# Shaping a minibinder for a putative acetyltransferase

The target is a putative acetyltransferase from Actinomycetospora.

Target sequence: MHIRDSVPADLEALVGIWRRAVDATHDFLTTEAVDGFEARVRGELPRAAVRVAVGPDDGPLGFLAARGGEIDMLFVDPAAHGRGVGTALLDDVRAPILTLDVNEQNEAGRAWYGRRGFVATGRSETDGDGLPYPLIHLRRVTPPRSTRDGSAHNGR

Starting binder: MSLEEIRRKGREKDPKTYLAYLFIYHVRNFFFKNQGSALFLILSAGYRLANSGDPAAVRQLEEAARRMGVSSLEELADELNRRLEERERRRR

Backbone model:
Amino acid sequence: MHIRDSVPADLEALVGIWRRAVDATHDFLTTEAVDGFEARVRGELPRAAVRVAVGPDDGPLGFLAARGGEIDMLFVDPAAHGRGVGTALLDDVRAPILTLDVNEQNEAGRAWYGRRGFVATGRSETDGDGLPYPLIHLRRVTPPRSTRDGSAHNGR
Amino acid sequence: MSLEEIRRKGREKDPKTYLAYLFIYHVRNFFFKNQGSALFLILSAGYRLANSGDPAAVRQLEEAARRMGVSSLEELADELNRRLEERERRRR
């Protein structure tokens, strides 16, 4: 598995990963609703700076979009769960500091990021829509490249 | 369908249908960055209640109403619609 920039030929594979991830977690949505979401995602992905995790056959396994150190999207194909794809995508972000917000009530998400080195740095009483659902501000310092990926080594 | 039309049609039915209509509008227009937001999650609870009667959705909507200081699903739906309008203005 390795990480690369997305290319235009990836688009349908990335939309497929997104669709399968949504279907796995939002199975209550009608087909019409998900089709509308898919059209939106298909329009937005080419404009995003997307990094792609690929298998030995160059097939996409997951993807991440970030603006500097701010993570906008992280999706892993459900068929690729348990292979460290999400961690590899996070570790690939070149920004020296990674930041994201997670709802205070999202215990699973907070635990997941905590296991990957994110720590709480603050809390907002309301979210970006002004709703009274506190956000926990998470931050991780990106390890120096030579200690993390050893650019001269090819991983598994 | 415009947000104003969704409001009108939703209000002509019942509060959970109103929330479900707002959810579909929200997802179609804001989905890319917003799957984990409280707005998305509350509206999705309204959608689940309208379509399946999910007991967890009832609890989520009751908690949302309590947090927002409203006493009915109708008031909750109106408040969430107002937040959708505000989000639209920020996007412009």
């Amino acid at each position: 598995m390795h990480i690369r920039d997305s290319v235009p030929a990836d688009l349908e594979a990335l939309v497929g990963i997104w669709r399968r991830a949504v279907d796995a977690t939002h199975d209550f949505l009608t087909t019409e609703a998900v089709d509308g979401f898919e059209a939106r995602v298909r329009g937005e992905l080419p404009r995003a700076a997307v990094r792609v995790a690929v298998g030995p056959d160059d097939g996409p396994l997951g993807f991440l979009a970030a603006r500097g150190g701010e993570i906008d999207m992280l999706f892993v194909d459900p068929a690729a769960h348990g292979r460290g794809v999400g961690t590899a995508l996070l570790d690939d972000v070149r920004a020296p500091i990674l930041t994201l917000d997670v709802n205070e009530q999202n215990e699973a998400g907070r635990a997941w990021y905590g296991r990957r080195g994110f720590v709480a740095t603050g809390r907002s009483e309301t979210d970006g829509d002004g709703l009274p659902y506190p956000l926990i501000h998470l931050r991780r310092v990106t390890p120096p490249r030579s200690t993390r990926d050893g650019s001269a080594h090819n991983g598994r | 369908m415009s947000l104003e039309e969704i409001r009108r049609k939703g209000r002509e039915k019942d509060p959970k249908t109103y929330l479900a209509y707002l959810f579909i509008y929200h997802v179609r227009n804001f989905f890319f960055k917003n799957q984990g937001s409280a707005l998305f999650l509350i509206l999705s609870a309204g959608y689940r209640l309208a379509n399946s009667g999910d007991p967890a959705a009832v609890r989520q909507l009751e908690e949302a109403a309590r947090r927002m200081g409203v006493s009915s699903l109708e008031e909750l739906a109106d408040e969430l619609n107002r937040r959708l309008e505000e989000r639209e203005r920020r996007r412009r």

All structures and binding effects here are computational predictions that experiments would have to confirm.

## Design 1: Asn34Gly and Tyr47Arg

In the starting binder, our first template, Tyr47 rests against target Phe28 and Leu29 and hydrogen-bonds to the Thr30 backbone. Binder Asn34 has no steady partner. With Asn34Gly and Tyr47Arg, the design is inferior by the score and cannot be placed reliably on the target. Losing the aromatic ring may matter, as may loosening the loop with glycine.

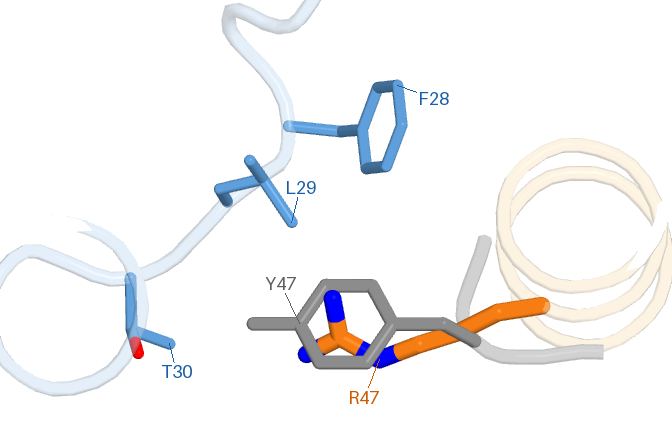
Tyr47Arg overlaid on the template pose, with the old side chain gray, the new one orange and target Phe28, Leu29 and Thr30 blue. Dashes in these pictures mark polar contacts in a single prediction; the discussion ignores those that don't recur across predictions.

## Design 2: Phe23Val, Val27Phe, Glu63Gln and Leu80Ile

Binder Phe23 contacts target Phe28 and Leu29, Val27 meets target Phe37, Glu63 grazes target Tyr133, and Leu80 leans on target Leu131. Replacing all four proves inferior by the score. The binding position is uncertain, perhaps because several hydrophobic contacts change shape at once.

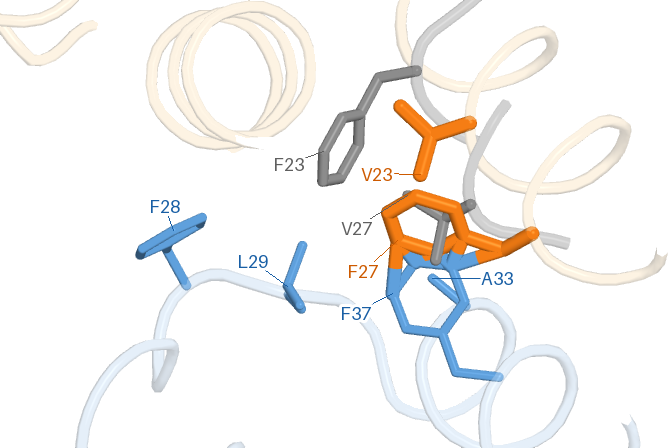
Val27Phe and Phe23Val with target Phe28, Leu29, Ala33 and Phe37.

## Design 3: Ile42Phe and Arg90His

Binder Ile42 sits against target Tyr133, while Arg90 forms a salt bridge with target Asp129. By the score, the mutated pair is inferior, and no dependable complex emerges. Phenylalanine may fit poorly, and the shorter, mostly neutral histidine is unlikely to keep the bridge.

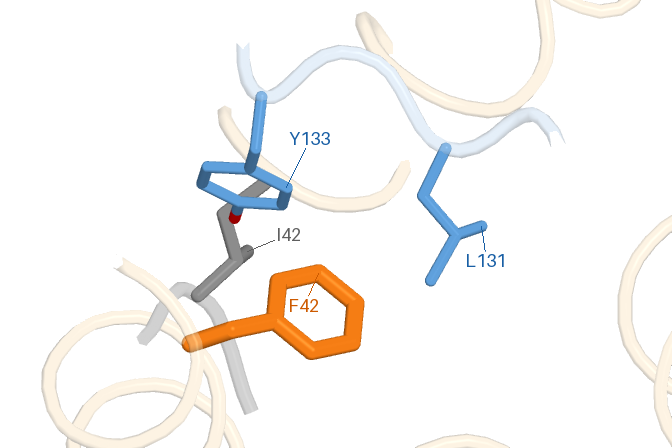
Ile42Phe with target Leu131 and Tyr133.

## Design 4: Arg28Glu and Tyr47Ile

Binder Arg28 only brushes target Glu32, Phe37 and Arg40, whereas Tyr47 holds the target's Phe28–Thr30 loop. This design is inferior by the score, with no trustworthy pose. Isoleucine cannot supply tyrosine's hydrogen bond, and glutamate might repel target Glu32.

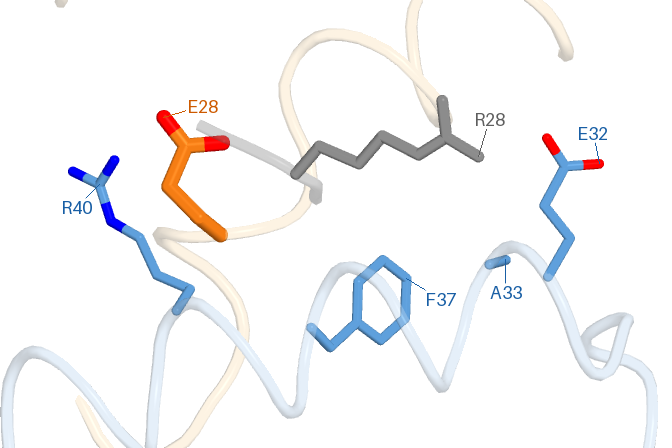
Arg28Glu overlaid on the template pose near target Glu32, Phe37 and Arg40.

## Design 5: Ile24Met and Ala38Gly

Binder Ile24, in helix 2, has no steady contact, and Ala38, in helix 3, touches target Tyr133. The result is superior by the score and becomes the template.

Met24 reaches target Ala33 and Phe37, and the Gly38 backbone hydrogen-bonds to target Asp127. Binder Leu41 now meets target Tyr133, although Arg90 loses its salt bridge. Methionine's reach and glycine's closer approach could both contribute.

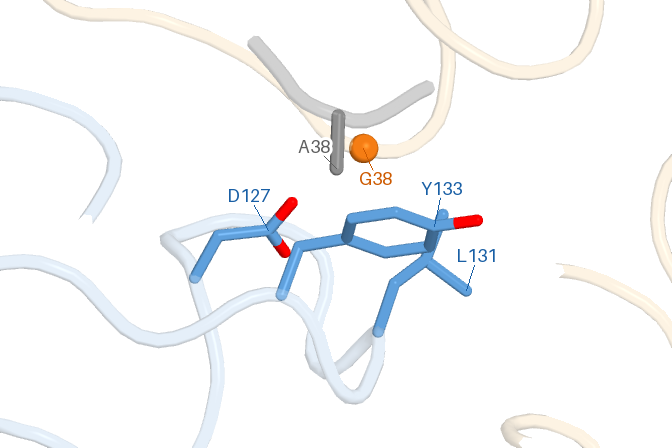
Ala38Gly with target Asp127, Leu131 and Tyr133.

## Design 6: Lys33Glu and Ser37Lys

In the binder's loop, Lys33 skims target Asp72 and the Ser37 backbone hydrogen-bonds to target Asn103. Mutating both is inferior by the score. Glu33 finds no partner, Lys37 merely grazes target Asp127, and binder Arg91 lies near the similarly charged target Arg40. The lost hydrogen bond is one plausible cost.

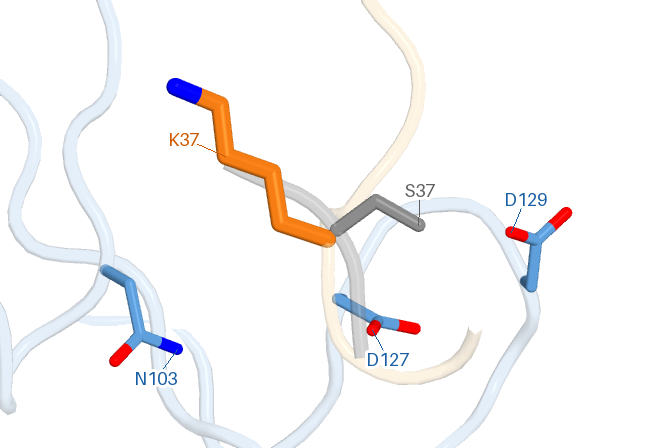
Ser37Lys with target Asn103, Asp127 and Asp129.

## Design 7: Leu39Ile and Ile42Leu

These helix 3 mutations alter only branching, where binder Leu39 meets target Asp129 and Leu131, and Ile42 meets target Tyr133. The design is far inferior by the score and lacks a reliable pose. This patch seems to need a particular shape as well as hydrophobicity.

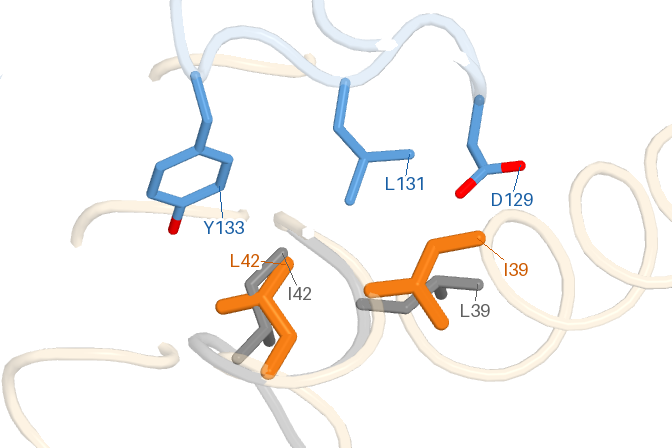
Leu39Ile and Ile42Leu with target Asp129, Leu131 and Tyr133.

## Design 8: Phe30Trp, Phe31Tyr, Gly36Pro and Leu80Ser

Binder Phe31 nestles among target Trp18, Val22, His26 and Phe37, while its neighbor Phe30 has no steady contact. Gly36 brushes target Asn103, and Leu80 covers target Leu131. By the score, the combination is far inferior, and its placement is unresolved. Proline may distort the loop, while serine gives up hydrophobic surface.

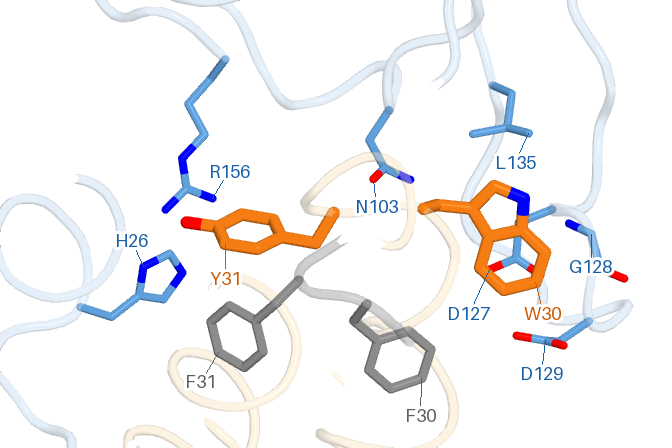
Phe31Tyr and Phe30Trp overlaid on the template pose, with target residues including His26, Asn103 and Asp127.

## Design 9: Arg28Ala, Phe30Tyr, Gly36Ala and Ile42Phe

Binder Arg28 lies against target Arg40 despite their like charges, and Phe30 lacks a steady partner. Gly36 is near target Asn103, and Ile42 touches target Tyr133. The design comes out far inferior by the score, without a dependable complex. Any relief of repulsion is perhaps outweighed by added bulk at binder positions 36 or 42.

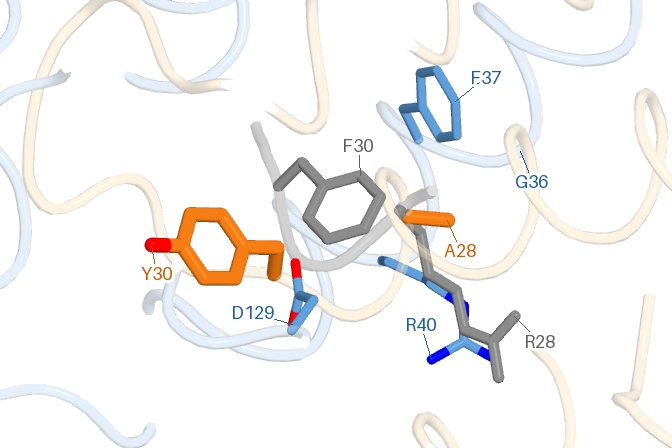
Arg28Ala and Phe30Tyr with target Gly36, Phe37, Arg40 and Asp129.

## Design 10: His26Phe and Val27Ala

In helix 2, binder His26 makes no steady contact and Val27 rests on target Phe37. This pair of mutations is far superior by the score, giving a new template.

Phe26 now meets target Phe37. Ala27 touches target Ala33 and Phe37, forming a backbone-to-backbone hydrogen bond with the latter. Binder Arg28 gains a salt bridge to target Glu32 and Phe31 reaches target Val41 and Met73, while Phe32 leaves target Glu44. A smaller side chain beside a new phenyl ring probably lets the helix settle closer.

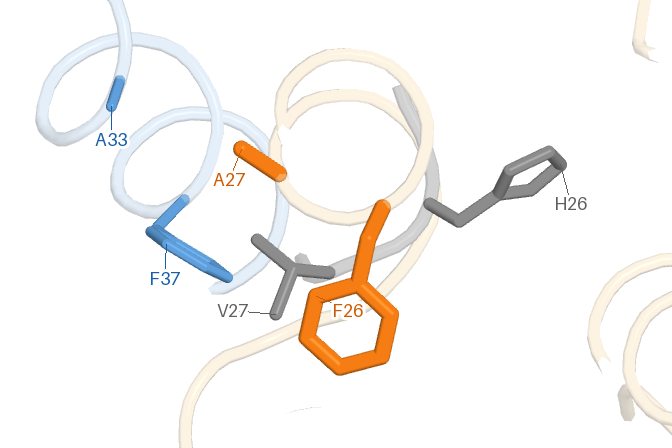
Val27Ala and His26Phe with target Ala33 and Phe37.

## Design 11: Phe31Tyr, Gly53Asp, Gln60Glu and Asn81Leu

Of these binder residues, only Phe31 has steady contacts, with target Arg40, Val41, Glu44 and Met73. The design is superior by the score, so all four mutations enter the template.

Tyr31 keeps target Arg40 and Glu44, charged neighbors that may suit its hydroxyl. Glu60 grazes target Tyr133, binder Asp53 and Leu81 have no steady partners, and Arg83 loses its hydrogen bond to target Gly130. These contacts do not clearly explain the gain.

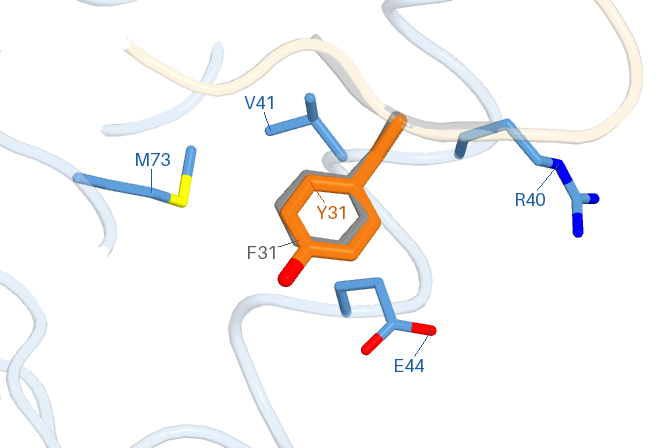
Phe31Tyr with target Arg40, Val41, Glu44 and Met73.

## Design 12: Met24Ile, Arg28His, Gly38Gln and Leu41Val

Binder Met24 contacts target Glu32 and Ala33, and Arg28 skims target Gly36 and Arg40. Gly38 bonds to target Asp127, while Leu41 spans target Asn103, Gln105 and Tyr133. The replacements are far inferior by the score.

His28 meets target Gly36, and Gln38 bonds to target Gln105 and touches Leu131 and Tyr133. But binder Ile24 and Val41 largely withdraw, Leu80 leaves target Leu131, and hydrogen bonds to target Asp127, Asn103 and the Thr30 backbone disappear. The new contacts apparently cannot repay these losses.

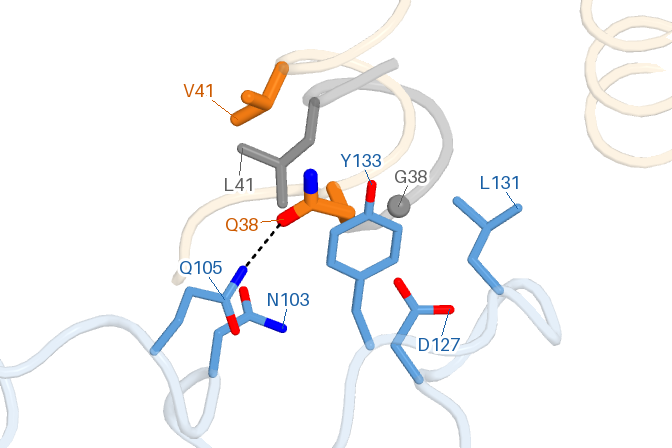
Gly38Gln and Leu41Val with target Asn103, Gln105, Asp127 and Tyr133.

## Design 13: Phe26Tyr, Asn34Gln, Leu41Thr and Ala64Glu

Binder Asn34 touches target Met73 and Phe75 and bonds to the Leu74 backbone. Phe26 meets target Phe37, Leu41 spans target Asn103, Gln105 and Tyr133, and Ala64 grazes that tyrosine. By the score, this design is far inferior.

Tyr26 keeps its contact and Glu64 bonds to target Tyr133, but Gln34 switches to the target Ile71 backbone and Thr41 retains only target Tyr133. Binder Arg67 leaves that ring, and Tyr47 loses its bond to the target backbone. Reduced packing at positions 34 and 41 may be responsible.

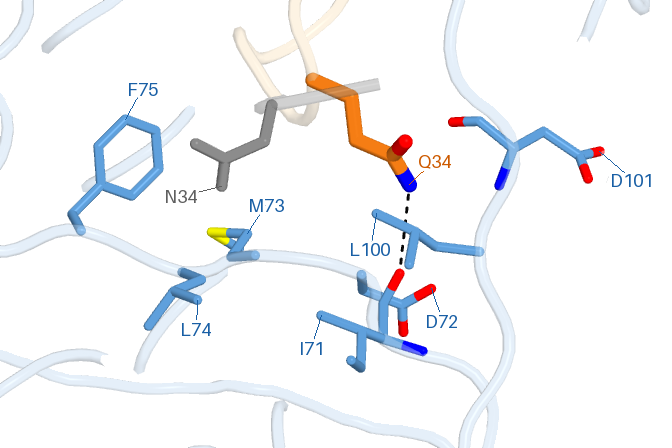
Asn34Gln with target Ile71, Met73, Leu74 and Phe75.

## Design 14: Asn29Asp, Phe40Gln, Tyr47Trp and Arg67Ile

Binder Asn29 brushes target Arg40, and Phe40 contacts target His26 and Phe37. Tyr47 hydrogen-bonds to target Thr30, and Arg67 to the target Pro132 backbone. The outcome is far inferior by the score, with no reliable placement. Giving up aromatic packing and these hydrogen bonds together is a likely cause.

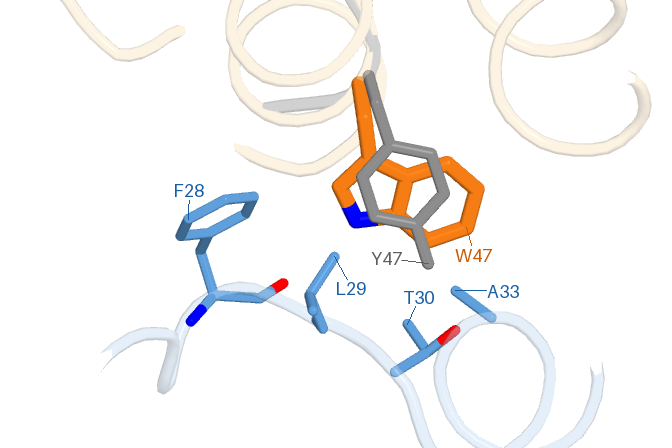
Tyr47Trp overlaid on the template pose near target Phe28, Leu29 and Thr30.

## Design 15: Met24Glu, Ala27Val, Tyr31Phe and Asn34Gly

Binder Met24, Ala27 and Tyr31 line the target helix from Glu32 to Glu44, while Asn34 holds the target's Met73–Phe75 strand. This set is inferior by the score.

Phe31 regains target Val41 and Met73. Val27 touches target Gly36 and Phe37 without the backbone bond, Gly34 only grazes target Phe75, and binder Phe40 leaves target Phe37. Glu24 has no steady contact, possibly repelled by target Glu32.

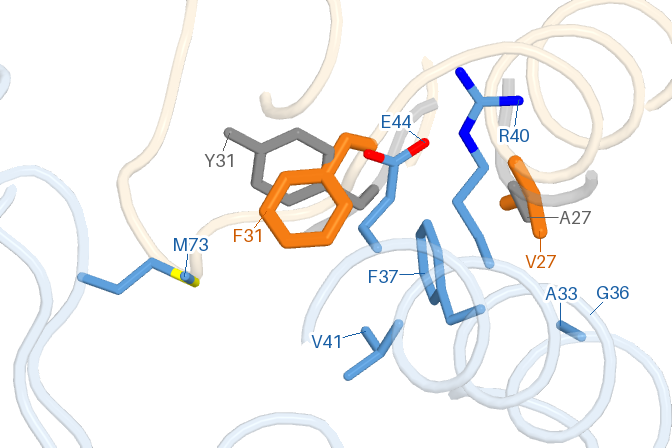
Tyr31Phe and Ala27Val with target Phe37, Arg40, Val41, Glu44 and Met73.

## Design 16: Phe26Thr, Leu39Ala, Ile42Tyr and Tyr47Leu

Binder Phe26, Leu39, Ile42 and Tyr47 count target Phe37, Leu131, Tyr133 and Thr30, respectively, among their partners. Changing them together is far inferior by the score. No convincing pose emerges, probably because several separate patches are disturbed.

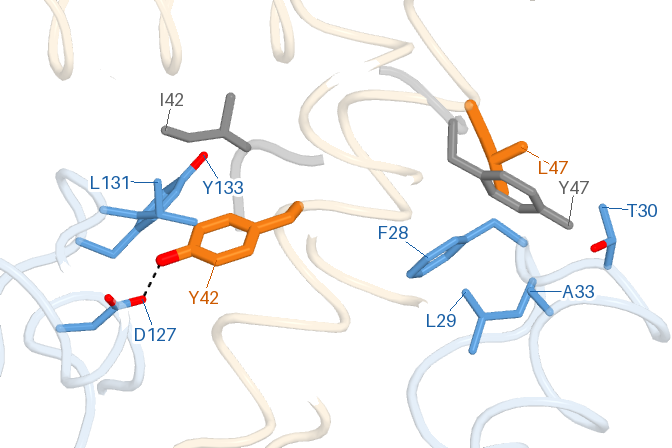
Tyr47Leu and Ile42Tyr with target Leu29, Thr30, Leu131 and Tyr133.

## Design 17: Met24Arg and Phe30Val

Binder Met24 rests on target Glu32 and Ala33, while Phe30 lightly touches target Phe37 and Arg40. The design is inferior by the score.

Val30 keeps those light contacts, but Arg24 finds no steady partner. Binder Ala27 gains target Ala33 and Arg83 bonds to target Gly130, while Tyr47 loses its bond to the target backbone. Position 24 seems better served by nonpolar packing than by either charge.

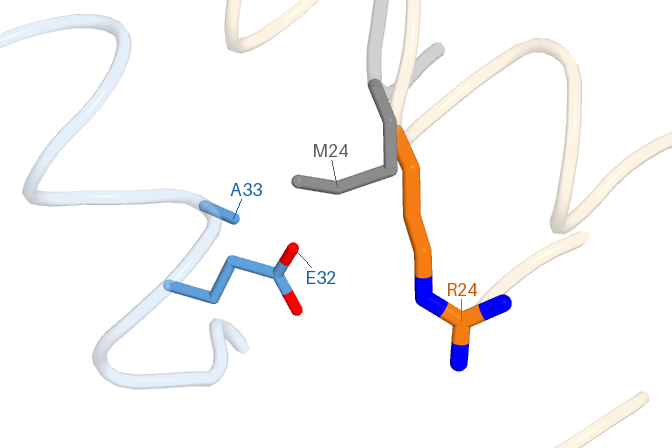
Met24Arg with target Glu32 and Ala33.

## What this target wants

Design 11 is the best overall, far superior by the score to the start, and its interface is confidently predicted. It carries Ile24Met, His26Phe, Val27Ala, Phe31Tyr, Ala38Gly, Gly53Asp, Gln60Glu and Asn81Leu.

Final binder: MSLEEIRRKGREKDPKTYLAYLFMYFARNFYFKNQGSGLFLILSAGYRLANSDDPAAVRELEEAARRMGVSSLEELADELLRRLEERERRRR

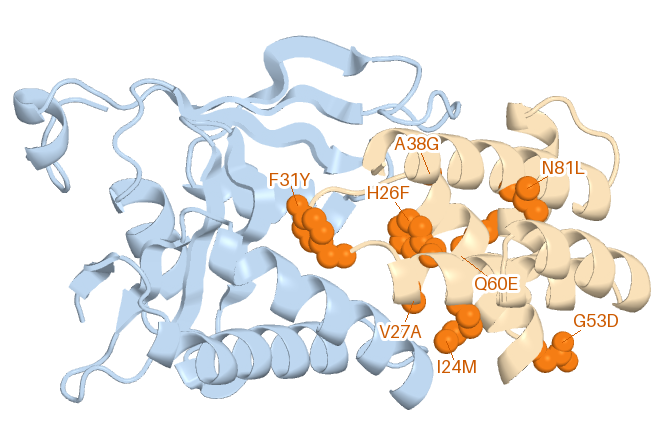
The final complex, with the target pale blue, the binder pale orange and side chains that differ from the start as orange spheres.

Every design combines mutations, so individual preferences remain inferences. Along the target helix bearing Ala33 and Phe37, the predictions favor a flexible nonpolar binder Met24, aromatic Phe23 and Phe26, and a small Ala27. In the binder's loop, they favor aromatic Phe32 against target Trp18 and Val22, Tyr31 beside target Arg40 and Glu44, and compact polar Asn34 and Ser37 for hydrogen bonding.

Around target Asp127 to Tyr133, the favored binder has a tiny Gly38, aliphatic Leu39, Leu41, Ile42 and Leu80, and arginines at 67, 83, 87 and 90 that engage the target backbone or Asp129's charge. Binder Tyr47 supplies both a ring and a hydroxyl for target Leu29 and Thr30.

The predictions argue against charge at binder position 24, bulk at 27 or 38, shorter side chains at 41, and replacing Leu39, Ile42 or Tyr47, even with similar residues.